Target, a DUF6188 family protein from Streptomyces (possibly one domain of it): MTGSREVPSALVASRVVAVAFDQQVHLTLLDTAEADEGQGPRIDAELTVEAPFRLRDGSGVWHDLAPEEGSRLAPVLDLWLCTVTAVTLEEAGTTLVMDFDDGSRLRVGPDTDWGEDGWSMWGLGTSPDIRRRPD

Starting binder, a 66-residue minibinder: MSKEILEKIKKEFKEEMEKARKEYEKRKEIAKELGLEKEFEKAFFEYTNRRKEIRRKARRKVKAAA

Here is the predicted structure of the unmutated complex.
């Protein structure tokens, strides 16, 4: 999978419209601002976090979290309806860092102990390999 | 837990992940070549679910060895 090759900076200005936990953390990102004649959203994507990660909440407190930790993931719910203000790849393109308009920061990967990137993205605006969902 | 047991568990995990990745890449390339968008989407989601199961299996082994 080559999803980390491109910096996903296109995600800036998208909003977290859903947060879900199923032993992974899922953030659904949407930006309905029209950018083309196709009438679809600019961004309609899902970030999946599969490995331990760090979250700075809107109050500036850092949490060391893992996707399987159940109720300890509650601070991630505070990202709901936040807008992405910056996206960068650090550590030679392996660490995803996302900033949000409430001052939060999400930092994911790599999980070097297990040889994992720790995150993946699917959907519109995330990769040239992924097309708009067929009707 | 001994370092030896943990390293064995990690090795098995990495091997299973690599096998799953190779299967996904093969299905992805075939789907892209033939323009089969639904097969591409299916390949991706099945790969994601397989990764979840591999990770769950590794966690169980680590817990059992602790």

The target site spans strand residues Asp44, Glu46, Thr48, Ser120, Met121 and Trp122, and loop residues including Asp22, Gln23, Gln24, Glu50, Asp111, Trp114 and Glu116. All structures and outcomes here come from computer prediction, and none has been confirmed by experiment.

## Variant 1: K14I

This edit replaces Lys14, in the binder's first helix, with isoleucine. The starting design has no reliable placement on the target, so the lysine has no known contacts. Predicted affinity falls. The variant cannot be placed either, leaving no contacts to explain why.

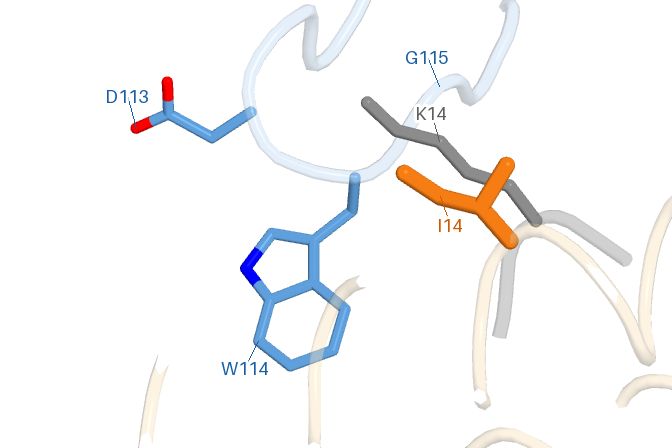
K14I near target Asp113, Trp114 and Gly115, with the old side chain gray, the new one orange and target residues blue. The close-ups each come from a single predicted structure, whose polar contacts are dashed; some don't hold up in repeat predictions, and the text doesn't count them.

## Variant 2: I9Y, K10G, F13M

Three first-helix residues of the undocked starting binder change together: Ile9, Lys10 and Phe13. The variant scores below the start and remains undocked. Glycine tends to destabilize helices, which may contribute, but the edits cannot be separated.

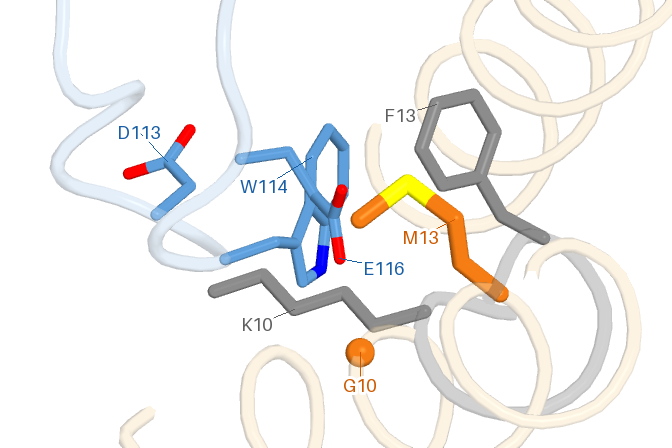
F13M and K10G near target Asp113, Trp114 and Glu116.

## Variant 3: E37I

Binder Glu37, in the second helix and also without known contacts, becomes isoleucine. This is expected to enhance affinity greatly, and the variant becomes the best design so far. The binder now docks, yet Ile37 makes no consistent contact. Removing a negative charge may ease the approach to an acidic site, though the contacts do not establish this.

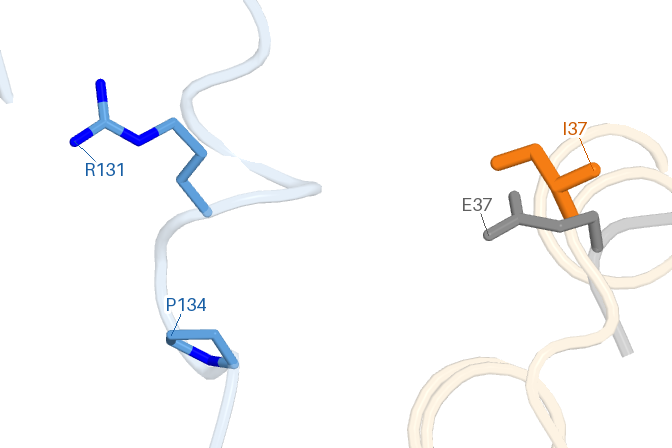
E37I with target Arg131 and Pro134.

## Variant 4: F40D

Aspartate replaces Phe40, a second-helix binder residue resting against target Trp122. Predicted affinity is about unchanged, and the edit is not kept. Asp40 only grazes Trp122 and the binder shifts: its Lys10 gains a hydrogen bond to the backbone of target Asp113, while its Lys14 stops packing against target Trp114. The ring at position 40 appears dispensable.

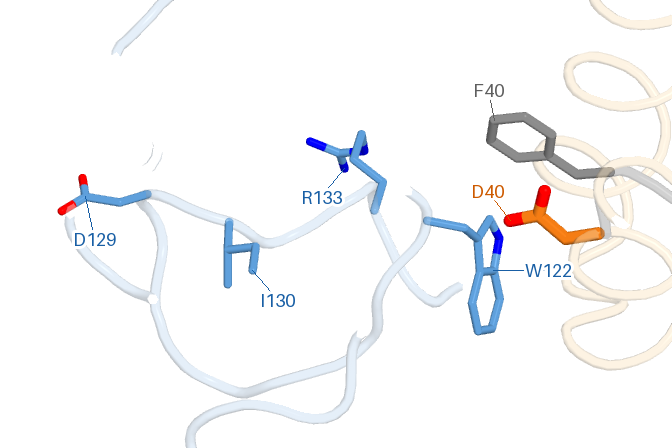
F40D with target Trp122, Asp129, Ile130 and Arg133.

## Variant 5: R51H, K52N

Both edits lie in the second helix. Binder Arg51 forms a salt bridge with target Glu50, and binder Lys52 forms one with target Asp22 while lying against Gln23 and Gln24. The pair is predicted to impair binding severely, and reliable docking is lost. Shorter, largely neutral side chains probably cannot replace these charge pairs, though either edit could be responsible.

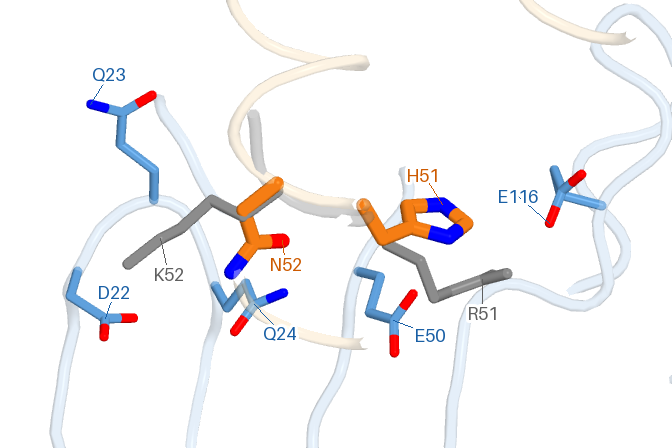
R51H and K52N laid onto the earlier pose, with target Asp22, Gln23, Gln24 and Glu50.

## Variant 6: F40Q, R56Q

Glutamine replaces both binder Phe40, which contacts target Trp122, and binder Arg56, which hydrogen-bonds to target Gln23. The variant scores level with the best design so far and is set aside. Each glutamine packs against its predecessor's partner. Binder Tyr24 gains a hydrogen bond to target Asp129 as binder Arg59 loses one to Gln23, so small gains and losses may cancel.

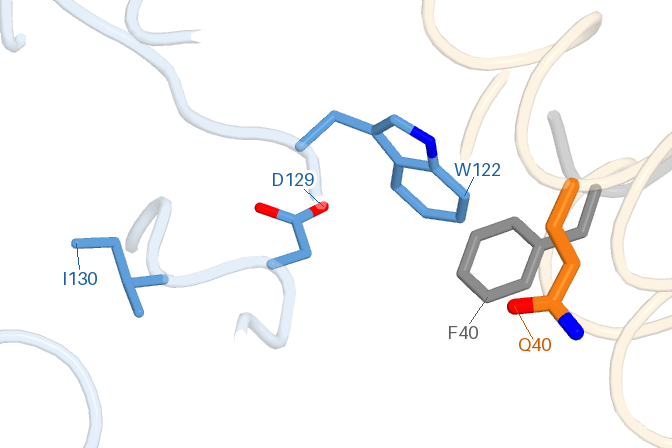
F40Q with target Trp122, Asp129 and Ile130.

## Variant 7: F40I, R51S

Binder Phe40, against target Trp122, becomes isoleucine, and binder Arg51, paired with target Glu50, becomes serine. Predicted affinity falls sharply, with no dependable binding position remaining. Since position 40 has tolerated two other substitutions, losing the arginine's salt bridge is the likelier cause.

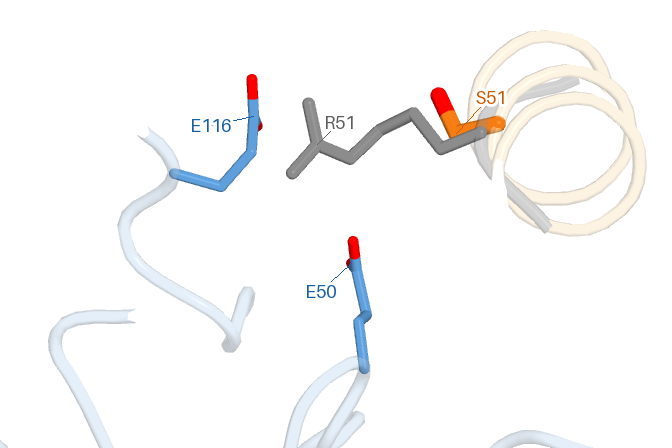
R51S laid onto the earlier pose, with target Glu50 and Glu116.

## Variant 8: K32G, K52N, R55M

Binder Lys32, in the first helix, grazes target Asp129 and Arg131, and binder Lys52 pairs with target Asp22. Binder Arg55, in the second helix, forms a salt bridge with target Asp111 and a hydrogen bond to the backbone of target Glu50. Replacing all three is expected to hurt badly, and the binder no longer docks reliably. Methionine retains much of arginine's length but none of its charge; the two lost salt bridges are a plausible explanation.

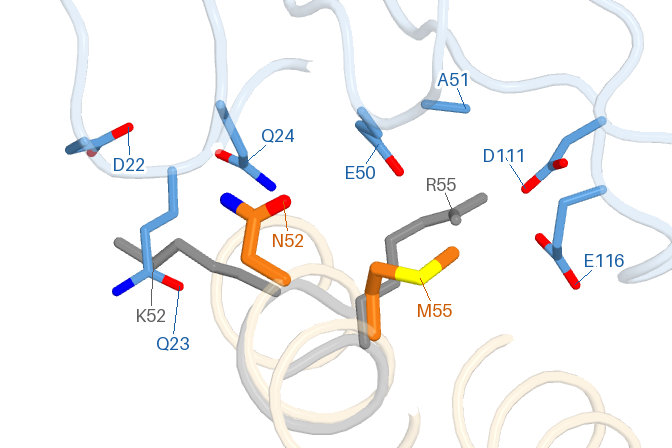
R55M and K52N laid onto the earlier pose, with target Asp22, Glu50 and Asp111.

## Variant 9: E41R, R56I

In the second helix, binder Glu41 lies against target Trp122, and binder Arg56 hydrogen-bonds to target Gln23. With arginine and isoleucine in their respective places, predicted affinity rises, and both edits are carried forward.

Arg41 keeps the Trp122 contact and adds a salt bridge to target Asp44, while Ile56 simply packs against Gln23. The binder shifts, again trading its Lys14 contact with target Trp114 for a Lys10 bond to the target Asp113 backbone. Reversing the charge beside an acid is an attractive explanation, but neither edit is tested alone.

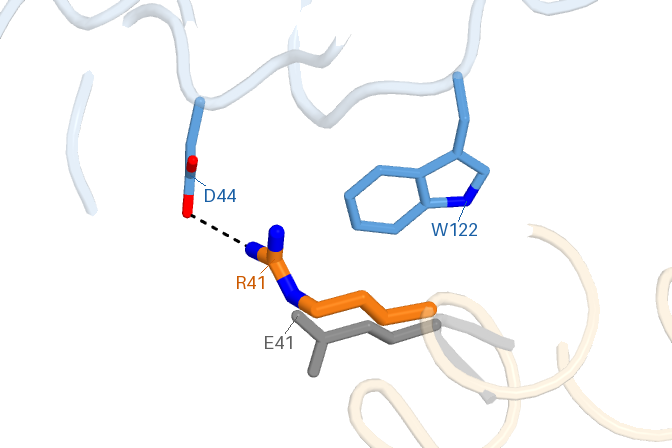
E41R with target Asp44 and Trp122, the old binder laid onto the new pose.

## Variant 10: F40D, T48M

Aspartate again replaces binder Phe40 beside target Trp122. Methionine replaces binder Thr48, in the second helix, which touches the target's own Thr48 and makes a backbone hydrogen bond to target Gln24. The combination is expected to help and becomes the best design so far.

Asp40 now hydrogen-bonds to Trp122. Met48 keeps the threonine's contacts and also reaches target Ser120, while binder Arg55 gains a salt bridge to target Glu116. The longer side chain may fill space over the strands. F40D alone was neutral, but in an earlier background, so both edits may contribute here.

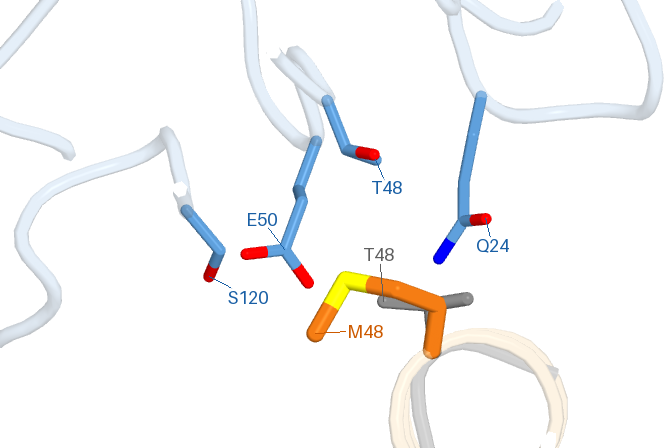
T48M with target Gln24, Thr48, Glu50 and Ser120.

## Variant 11: K22E

This edit reverses the charge of binder Lys22, a first-helix residue with no consistent target contact. Predicted affinity holds steady, and the edit is dropped. Glu22 has no partner either, suggesting that charge matters little at this distance from the target.

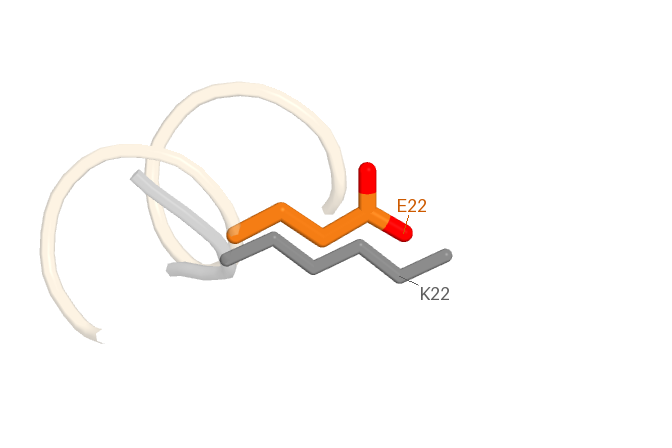
K22E, with no target residue close enough to draw.

## Variant 12: R51E, I56V

Binder Arg51, now forming salt bridges with target Glu50 and Glu116, becomes glutamate. Binder Ile56, which only brushes target Gln23, becomes valine. The result scores far below the best design so far and has no reliable placement. The valine is a modest change, whereas Glu51 would face two like charges, so repulsion probably dominates.

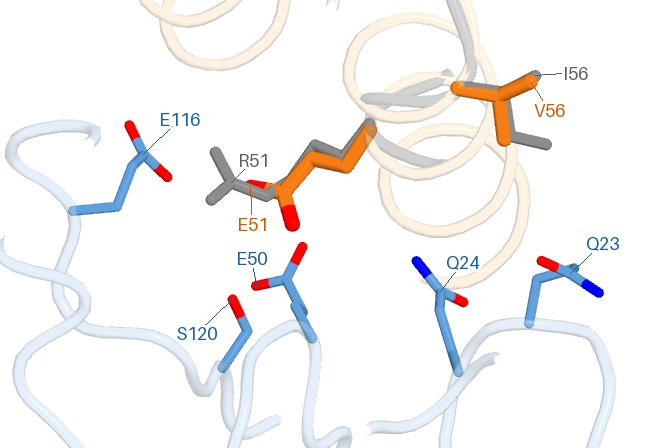
R51E and I56V laid onto the earlier pose, with target Gln23, Glu50 and Glu116.

## Variant 13: K14F, M48L

Phenylalanine replaces binder Lys14, lightly touching target Trp114 and Gly115, and leucine replaces binder Met48, lying over target Thr48 and Ser120. Together they are expected to reduce affinity substantially.

Phe14 finds no stable contact, and Leu48 keeps the Gln24 bond and Thr48 contact but misses Ser120. Binder Ile9 also loses target Trp114, and binder Phe44 loses target Met121. Branched leucine may lack methionine's reach, although K14F could share the blame.

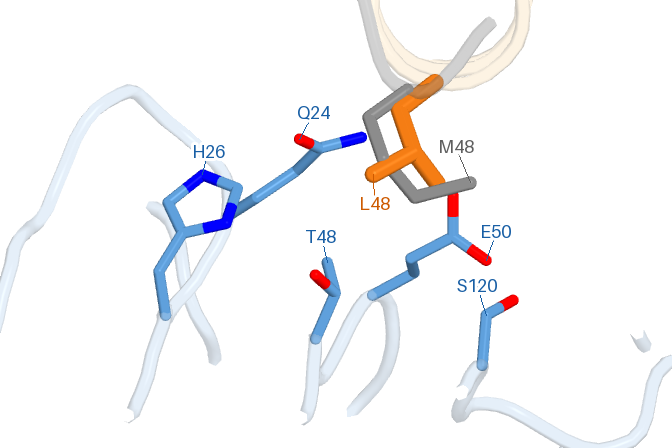
M48L with target Gln24, Thr48, Glu50 and Ser120.

## Variant 14: F13S, Y24N, A58R

Binder Phe13 packs against target Trp114 and Glu116, and binder Ala58 meets Trp114 from the second helix. Binder Tyr24, in the first helix, grazes target Trp122. Changing all three sends predicted affinity steeply down and leaves the docking uncertain. Serine removes a ring beside Trp114 and arginine may crowd it, while losing two aromatics could also loosen the binder's fold.

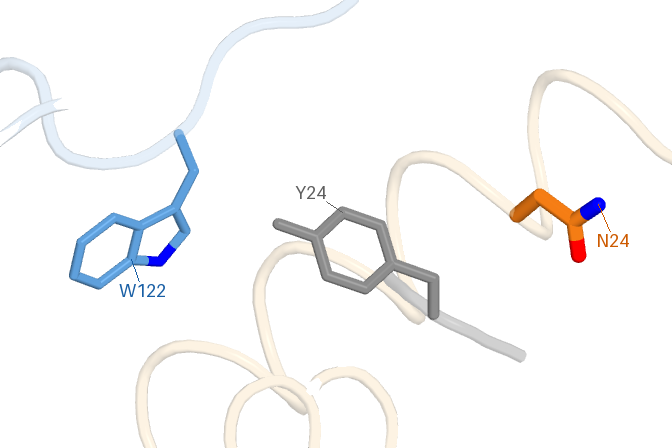
Y24N laid onto the earlier pose, with target Trp122.

## Variant 15: K32T, L36V

Binder Lys32 makes only slight contact with target Arg131, and binder Leu36, in the loop between the helices, has no regular partner. Substituting threonine and valine leaves predicted binding much the same, and neither is retained. Neither new residue engages the target, consistent with peripheral positions.

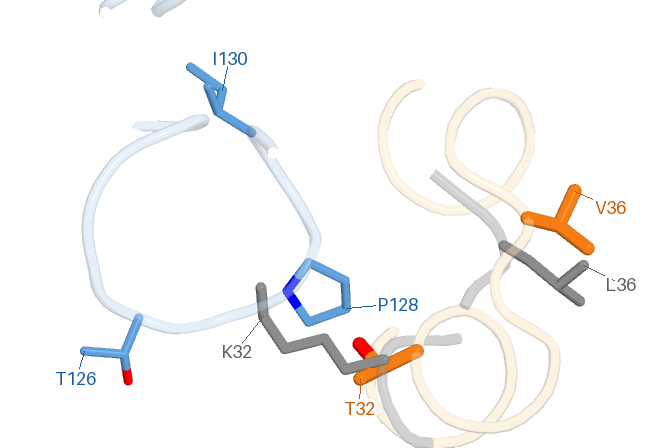
K32T and L36V with target Thr126, Pro128 and Ile130.

## Variant 16: L34S, K52H

Serine replaces binder Leu34, a first-helix residue without steady target contact. Histidine replaces binder Lys52, which binds both the side chain and backbone of target Asp22 and lies against Gln23 and Gln24. The variant is predicted to impair binding markedly.

His52 retains only Gln23, and binder Arg55 loses its bond to the target Glu50 backbone. Histidine probably lacks the necessary reach and charge, though Ser34, which has no target partner, might also disturb the fold.

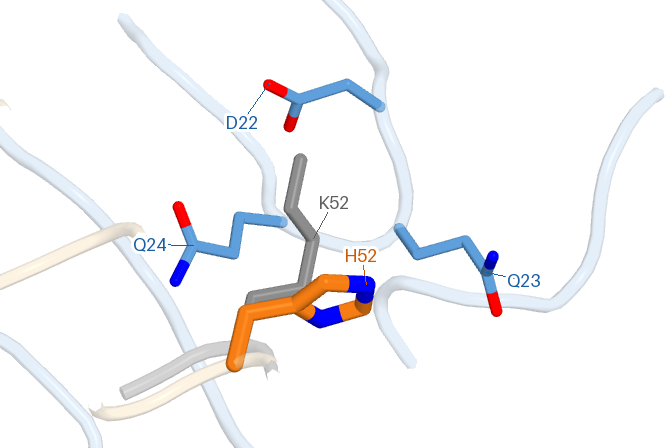
K52H with target Asp22, Gln23 and Gln24.

## Variant 17: K14V, F44T

Binder Lys14, at the edge of target Trp114, becomes valine. Binder Phe44, which extends from the second helix across target Ser120, Met121 and Trp122, becomes threonine. A large fall in predicted affinity follows.

Val14 still grazes Trp114, but Thr44 reaches only Trp122. The binder shifts, its Asp40 and Arg41 losing Trp122 and its Met48 losing Ser120. The ring may seat this whole stretch of helix, although an earlier edit at position 14 was unfavorable by itself.

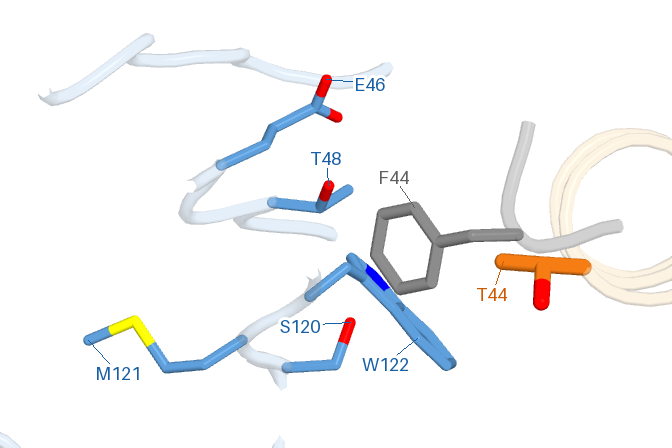
F44T with target Ser120, Met121 and Trp122.

## Variant 18: K19E, F45H, R50M

These edits replace binder Lys19 in the first helix and Phe45 and Arg50 in the second, none of which contacts the target consistently. The variant scores above the best design so far, and all three edits are kept.

His45 packs against target Glu46 and hydrogen-bonds to it, which phenylalanine's side chain cannot do. Binder Arg41 gains a salt bridge to the same glutamate. Glu19 and Met50 have no partners, so the histidine is the likeliest contributor, though it is not isolated.

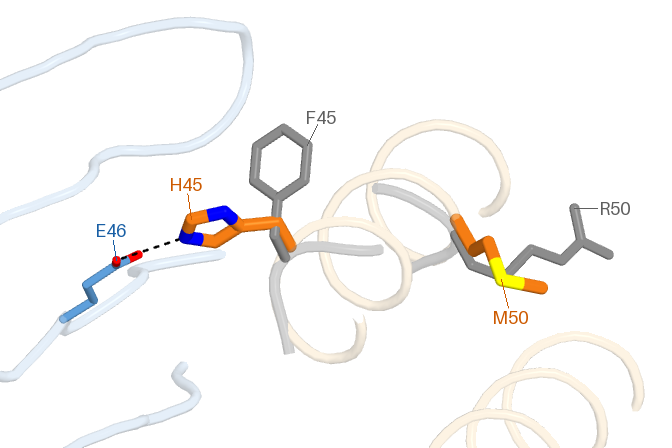
F45H and R50M with target Glu46.

## Variant 19: E25R, M48L

Binder Glu25, in the first helix with no steady partner, becomes arginine, and binder Met48, over target Thr48 and Ser120, again becomes leucine. This is expected to reduce affinity greatly, and reliable docking disappears. Two large predicted losses now share M48L, suggesting that methionine's length and flexibility matter, although each includes another edit.

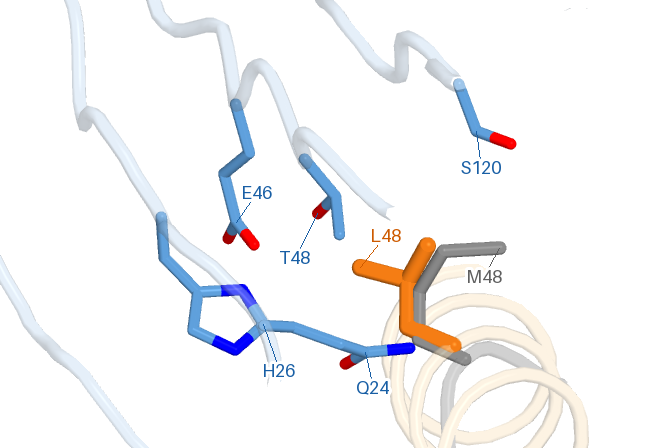
M48L laid onto the earlier pose, with target Gln24, Thr48 and Ser120.

## What the predictions favor

The best design overall is variant 18, which carries K19E, E37I, F40D, E41R, F45H, T48M, R50M and R56I. It docks confidently, with predicted binding far above the start.

Final binder: MSKEILEKIKKEFKEEMEEARKEYEKRKEIAKELGLIKEDRKAFHEYMNMRKEIRIKARRKVKAAA

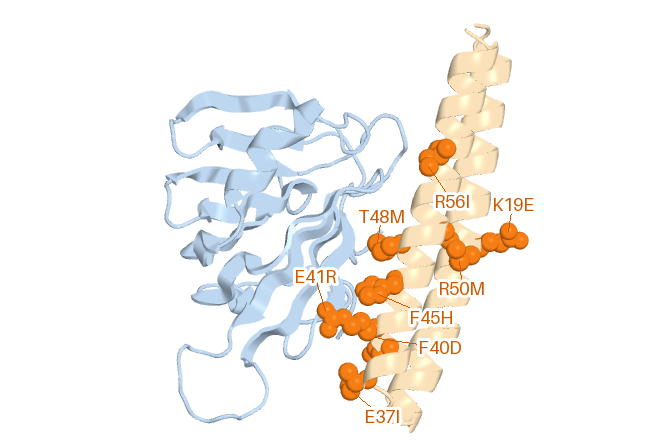
The final complex, with the target pale blue, the binder pale orange and side chains that differ from the start as orange spheres.

The predictions favor a second helix that offers long, positive side chains to the target's acids. Binder Arg41 pairs with target Asp44 and Glu46, Arg51 with Glu50 and Glu116, Lys52 with Asp22, Arg55 with Asp111 and Glu116, and Arg59 with Glu68. Every variant replacing Arg51, Lys52 or Arg55 has much lower predicted affinity, though always with accompanying edits.

Over the target's strands, the favored binder residues are an aromatic at 44, a flexible methionine at 48 and a hydrogen-bonding histidine at 45. Position 37 favors isoleucine over glutamate, and in the final model it rests against target Leu124. Target Trp114 is surrounded by binder Ile9, Lys10, Phe13, Ala58 and Val62, a largely nonpolar patch that appears worth preserving. Binder positions 22, 32, 36, 40 and 56 seem more tolerant.

The changes to avoid, on these predictions, are neutral or acidic residues at binder positions 51, 52 and 55, a small residue at 44, leucine at 48 and hydrophobic replacements for Lys14.